# A helical minibinder for the BRCT domain of mouse PAX-interacting protein 1

## Sequences and site

Target, the BRCT domain of PAX-interacting protein 1 from Mus musculus: PGGKPCSQHIISVTGFVDNDRDDLKLMAYLAGAKYTGYLCRSNTVLICKEPSGLKYEKAKEWRIPCVNAQWLGDILLGNFEALRQVQYS

Starting binder, 66 residues: GEEEEEEEDLAELAMLLSVFIQNAEYFPRVVRAALRGEGSARSEIRELLYDFDDIMAAIWAVLRRQ

Computed backbone of the complex, before any changes:
């Protein structure tokens, strides 16, 4: 199949600033995902540096899966088993 | 049609405004934490500023479609 591994994801991030945030935004696009700088109910995954903060609490409230940055990195390196993992549920 | 597109734009604006309000309500808590010298608060303020920028850009994108 020709689809990208995260084409059905709408990714947001928390705990990352400056170059780290920019890098994650680029990685999300390379994986085929949509990206929002904010978190809303339509987001499908939140990439967290730590399990804390406003976005993390809202993701828990809305039952949006929370993962670490290695989740996205693993997917880009071809490790698609990561798509099933949730770090901070 | 054209009426459905306007309704979708209004719904998107409503959602973006609710996200803006949520972040704005949280902002003073982080500022107070920073004034008390709490470790991650300055980084958290910078993150919120990035979030506000993205929210504003999204609002403008909807408005420019009008």
């Amino acid at each position: 199949p020709g689809g990208k591994p995260c084409s059905q994801h709408i990714i947001s991030v928390t705990g990352f600033v400056d170059n780290d945030r920019d890098d994650l935004k680029l990685m999300a696009y390379l994986a085929g995902a949509k990206y929002t700088g904010y978190l809303c109910r339509s987001n499908t995954v939140l990439i967290c540096k730590e399990p804390s903060g406003l976005k993390y609490e809202k993701a828990k409230e809305w039952r949006i899966p929370c993962v670490n940055a290695q989740w996205l990195g693993d997917i880009l390196l071809g490790n698609f088993e990561a798509l099933r993992q949730v770090q901070y549920s | 049609g054209e009426e459905e597109e306007e309704e979708e734009d209004l719904a998107e604006l409503a959602m973006l405004l609710s996200v803006f309000i949520q972040n704005a309500e949280y902002f003073p808590r982080v500022v107070r934490a920073a004034l008390r010298g709490e470790g991650s608060a300055r980084s958290e303020i910078r993150e919120l500023l990035y979030d506000f920028d993205d929210i504003m850009a999204a609002i403008w994108a909807v408005l420019r479609r009008q």

The site included the target's strand residue T14, the G15–D18 loop and helical R21, a second loop from G37 to C40, and helical L54, K55, K58 and W62. On binder helix 1, M15 lay against target C40, L16 and V19 against Y38, Q22 against L54 and K58, and Y26 against L54.

Binder helix 2 was more polar. R46 formed a salt bridge with target D18, E47 hydrogen-bonded to T14 and G15, and Y50 reached V17, D18 and R21. Binder D51 paired with target R21 and K55, D54 paired with R21 beside G37, and I55 rested on Y38.

All structures and binding outcomes here are predictions, with no experimental measurement behind them. Each mutant was built on, and compared with, the best design so far, and all substitutions refer to the binder.

## Contacts along the two helices

With M15Q/D51W, the binder was predicted to grip the target far less well. The mutant could not be placed reliably, so its contacts were unknown. Tryptophan cannot reproduce the salt bridges from D51 to target R21 and K55, and glutamine is a more polar neighbor for target C40 than methionine. Either change could have been responsible.

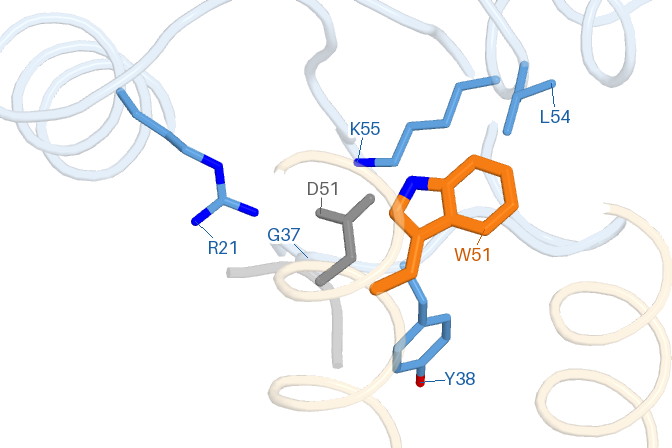
D51W near target R21, Y38 and K55, with the old side chain in gray, the new one in orange and target residues in blue. Only one of the repeated predictions is pictured each time, with dashes for its possible hydrogen bonds; only those that persist from model to model count as bonds in the text.

For Q22D/R29Q, the computed verdict was weaker binding. Binder Q22 had lain against target L54 and K58, whereas the shorter aspartate only grazed W62. Position 29 had no lasting contact before or after. The lost packing was the likelier cause, since aspartate has little reach and also forms helices poorly.

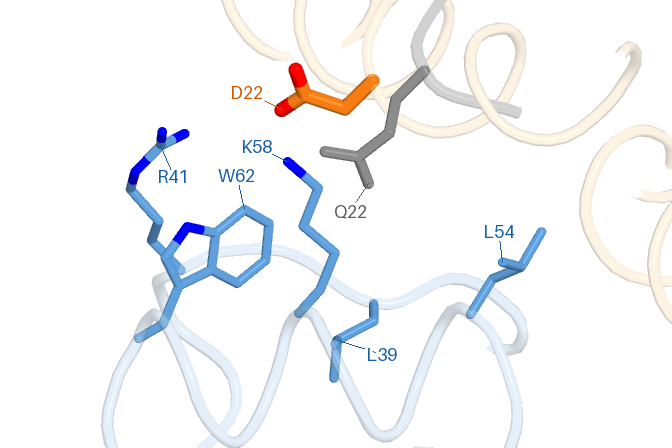
Q22D with target L54, K58 and W62.

Y26M/D54S disfavored binding in the prediction. Methionine kept the binder's contact with target L54. Serine gave up the salt bridge to target R21 but stayed against G37 and hydrogen-bonded to its backbone. Elsewhere, binder E47 gained a salt bridge to target K55, while binder Y50 lost its packing on V17 and its bond to the D18 backbone. The cost could not be assigned to either substitution, and the starting design was retained.

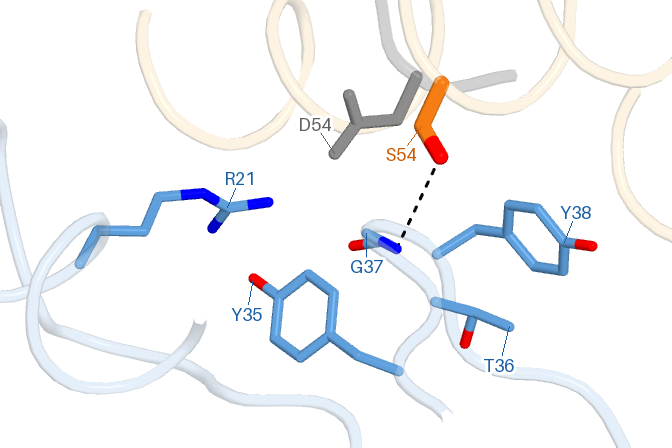
D54S with target R21, G37 and Y38.

## Helix 2 and the target's T14–R21 stretch

Predicted affinity increased following R29Q/Y50Q, and this mutant became the best design so far. Binder Q50 did everything the tyrosine had done, lying against target V17 and R21 and hydrogen-bonding to both the side chain and backbone of D18. Position 29 still made no steady contact, so the contacts did not explain the gain. A flexible amide may suit this polar loop better than an aromatic ring, although R29Q may also have contributed.

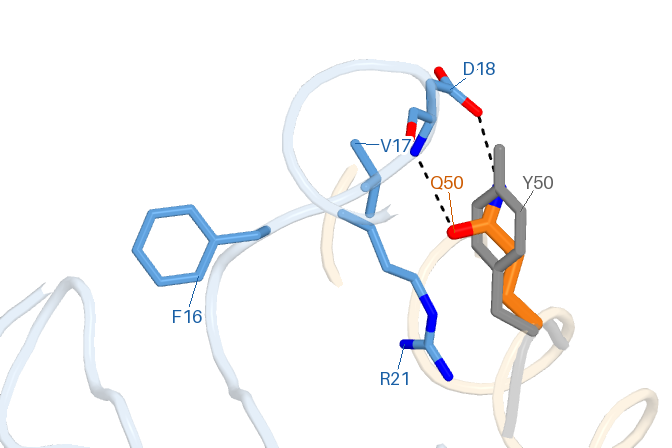
Y50Q with target F16, V17, D18 and R21.

With E47Q/D54N, the modelled grip on the target was much poorer, and no dependable binding arrangement emerged. Binder E47 had hydrogen-bonded to target T14 and the G15 backbone while touching V17, and D54 had paired with R21. Both substitutions roughly preserved shape while removing a negative charge. This suggested that at least one carboxylate mattered here, perhaps as a stronger hydrogen-bond acceptor than an amide.

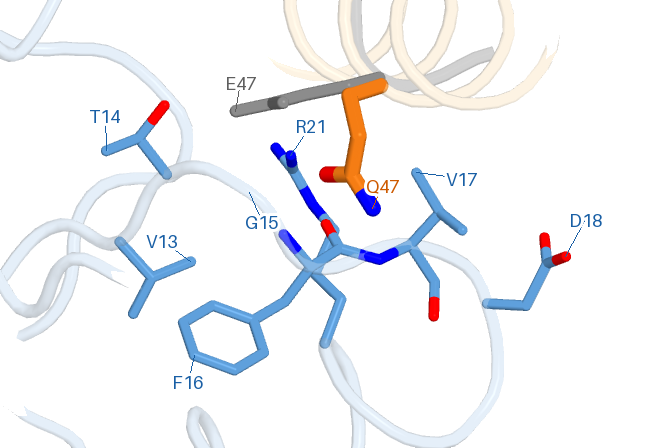
E47Q, laid onto the earlier design's pose, with target T14, G15, V17 and R21.

The prediction for R46Q/D51S was far weaker binding, with the binder's position again unresolved. R46 had rested on target V17 and paired with D18, while D51 had bridged R21 and K55. Neutral glutamine and serine can form hydrogen bonds but not salt bridges, so lost charge pairing was a plausible cause.

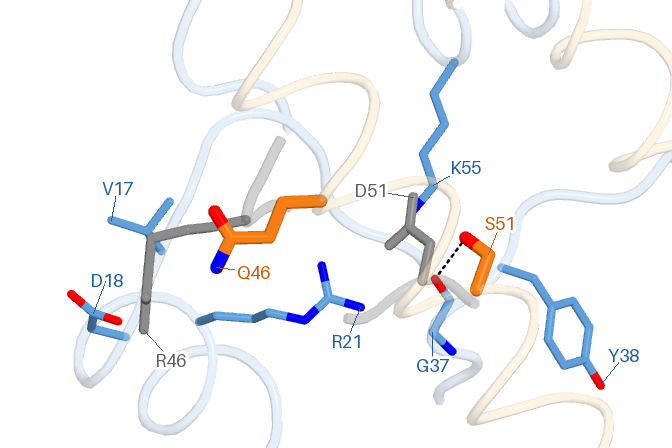
R46Q and D51S with target V17, D18, R21 and K55.

V19T/Q50L strongly disfavored modelled binding. Binder T19 still lay against target Y38, and L50 against V17 and R21, but both hydrogen bonds from position 50 to D18 disappeared. Leucine presumably filled the space without satisfying the loop's polar groups. Threonine may have added to the loss by placing a hydroxyl in a hydrophobic contact.

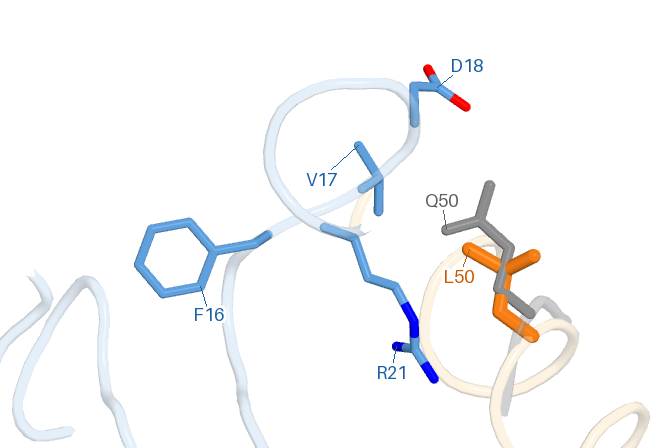
Q50L with target F16, V17, D18 and R21.

Computed affinity fell sharply following R46Y/A58L, and the model settled on no trustworthy complex. Tyrosine lacked the positive charge with which binder R46 had engaged target D18. Binder A58 had only brushed target Y38, and leucine may have been too large for that gap. The two effects could not be separated.

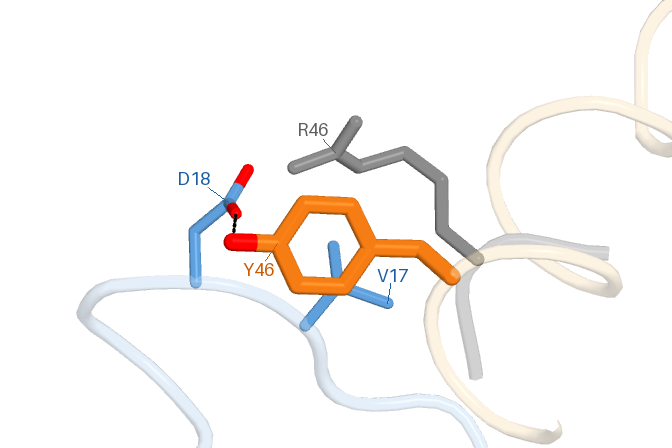
R46Y with target V17 and D18.

## The Y38 and L54 surfaces and the neighboring loops

With N23V/Y26M, the binder was expected to hold the target much more weakly. Position 23 traded a glancing contact with target L54 for one with Y38, and M26 remained on L54. The rest of helix 1 changed partners: binder M15 left target C40, L16 left Y38 and Q22 left K58, while V19 gained C40, Q22 gained W62 and Q29 gained L54. The helix appeared to have shifted into a less favorable position.

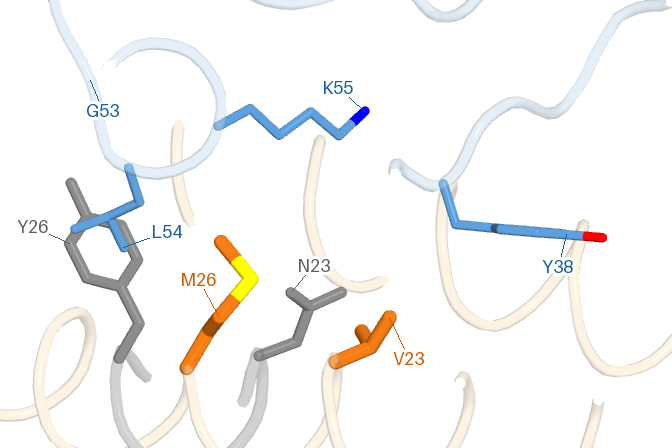
N23V and Y26M with target Y38, L54 and K55.

For V19K/Q50E, the computed call was far worse. Binder E50 kept its packing and its bond to the backbone of target D18, but lost the side-chain hydrogen bond and put a negative charge beside that aspartate. Binder K19 lay against target Y38 and C40, while M15 lost C40 and Q22 lost K58. New contacts, from binder Q29 to L54, D51 to G37 and D54 to K25 by a salt bridge, did not compensate. Charge repulsion and a lysine in a hydrophobic patch were both plausible penalties.

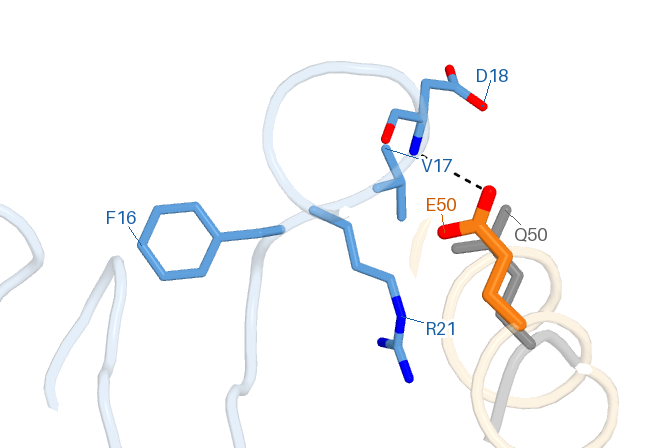
Q50E with target F16, V17, D18 and R21.

E6R/D54S favored binding in the prediction and was carried forward, joining R29Q/Y50Q in the best design so far. Binder S54 stayed against target G37 without the salt bridge to R21, which was therefore dispensable in this background. Position 6 had no steady target contact, and no new interaction accounted for the improvement. Arginine might have eased repulsion within the binder's glutamate-rich N terminus. The earlier loss with Y26M/D54S could thus have reflected Y26M, or the tyrosine then at position 50.

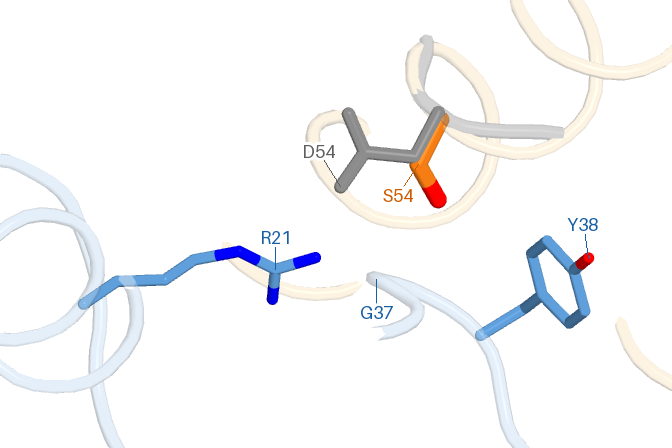
D54S with target R21, G37 and Y38.

Predicted affinity decreased greatly following V19T/Y26M. Binder T19 kept its contact with target Y38, and M26 touched K55 as well as L54. Binder Q22 also gained target W62, and Q29 gained L54, so the loss was not evident from the contacts. Every mutant carrying V19T or Y26M had fared worse, consistent with a preference for nonpolar valine and the broad tyrosine ring, though neither change was tested alone.

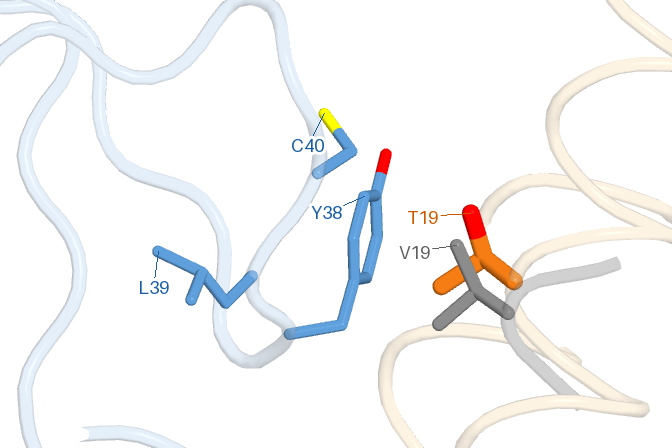
V19T with target Y38, L39 and C40.

## The D18 loop and the L54 edge

With N23F/Q50H, the predicted grip was far weaker. Binder F23, like the asparagine, only skimmed target L54. H50 retained target R21 but lost V17 and both hydrogen bonds to D18. Binder V19 also left Y38, and E47 left V17. Although histidine is polar, its rigid ring apparently could not reproduce the glutamine's geometry, and the bulk of phenylalanine may have disturbed helix 1.

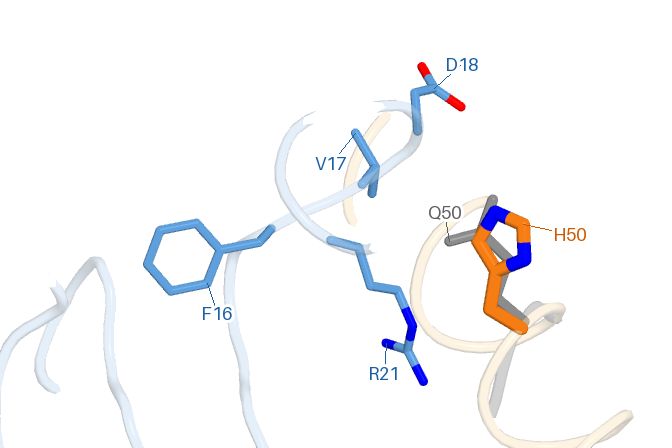
Q50H with target F16, V17, D18 and R21.

The modelled verdict on Q50E/S54T was much weaker binding. This time binder E50 formed a salt bridge with target R21 and gave up its contacts with V17 and D18. Binder T54 touched target Y38 instead of G37. Binder Q22 gained W62, and E47 gained a salt bridge to K55 but lost V17. In both Q50E mutants, glutamate failed to keep the hydrogen bond to the D18 side chain, as expected when an amide donor is removed.

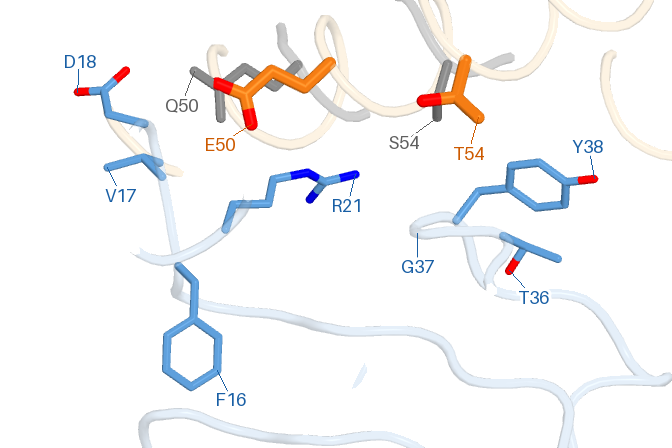
Q50E and S54T with target V17, D18, R21, G37 and Y38.

Q22H/R46P was predicted to disfavor binding strongly. Binder Q22 had by now only light contact with target L54, K58 and W62, and histidine retained just a touch of L54. Proline lost the packing and salt bridge of binder R46 with target D18 and scarcely reached V17, which binder E47 also lost. R46P was the more likely cause, as proline both removes the charge and tends to disrupt a helix.

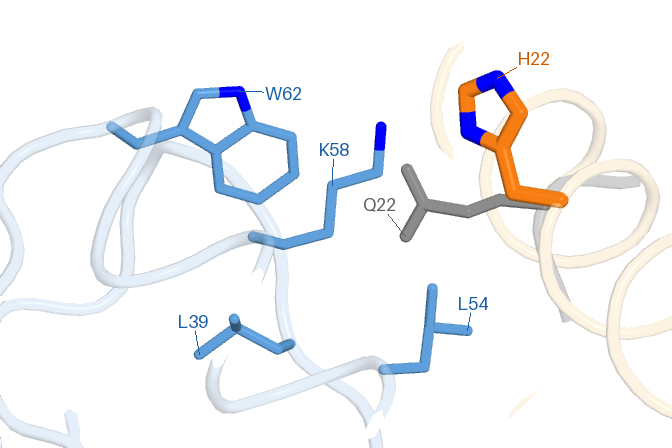
Q22H with target L54, K58 and W62.

## Other positions on helices 1 and 2

Predicted affinity was essentially maintained following E5Q/L17T. Neither helix 1 position had a lasting target contact before or after substitution, which probably explained why the loss of a charge and of a hydrophobic side chain was tolerated. The pair was not carried forward.

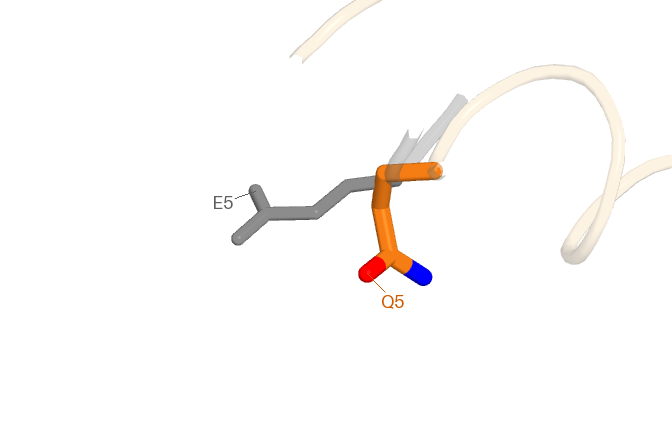
E5Q, with no target residue close enough to be drawn.

With I21R/W60K, the binder was predicted to grip the target about as well as before. Binder positions 21 and 60, one on each helix, made no steady contact with either their hydrophobic or their basic side chains. The best design so far was retained.

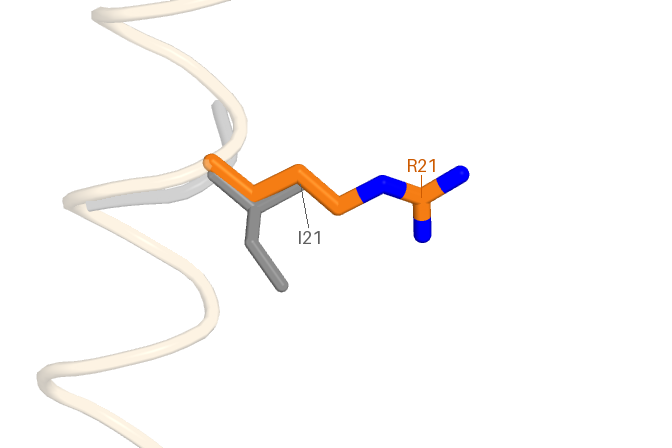
I21R, with no target residue close enough to be drawn.

## The final complex

The best design overall carried E6R/R29Q/Y50Q/D54S. It was predicted to bind far better than the starting design, with a confidently modelled interface.

Final binder: GEEEEREEDLAELAMLLSVFIQNAEYFPQVVRAALRGEGSARSEIRELLQDFDSIMAAIWAVLRRQ

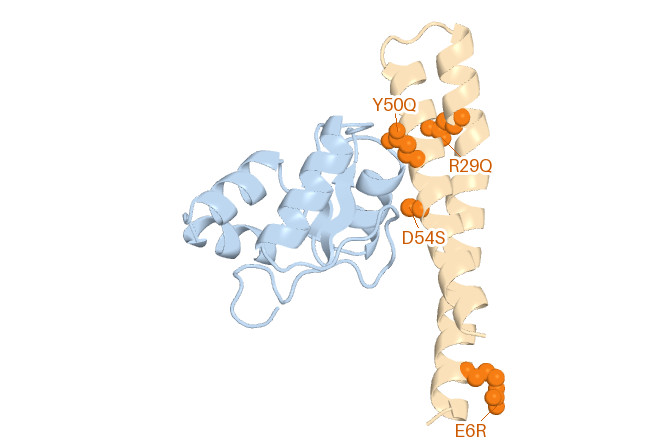
The whole final complex, with the target in pale blue, the binder in pale orange and side chains that differ from the start as orange spheres.

## What the predictions favored at this site

Because substitutions came in pairs, preferences at single positions remained inferences. The predictions favored a polar helix 2 matched to the target's charges and backbone. Binder R46 supplied a positive charge for target D18, E47 a carboxylate for T14 and the G15 backbone, and D51 a negative charge for R21 and K55. Position 50 was best served by glutamine, which lay against V17 and R21 while hydrogen-bonding to both parts of D18. A small serine sufficed at binder position 54, against target G37.

The remaining contacts favored largely nonpolar side chains: binder M15 on target C40, L16, V19, I55 and the small A58 around Y38, and aromatic Y26 on L54.

The predictions argued against removing the charges at binder positions 46, 47 and 51, placing leucine, histidine or glutamate at 50, making position 19 polar, or replacing Y26 with methionine. Mutants that altered binder Q22 or N23 also fared worse, whereas positions 5, 17, 21 and 60 tolerated the changes tried. New contacts alone were a poor guide, and the favored designs preserved the hydrogen bonds to the target's D18 loop together with the packing around Y38.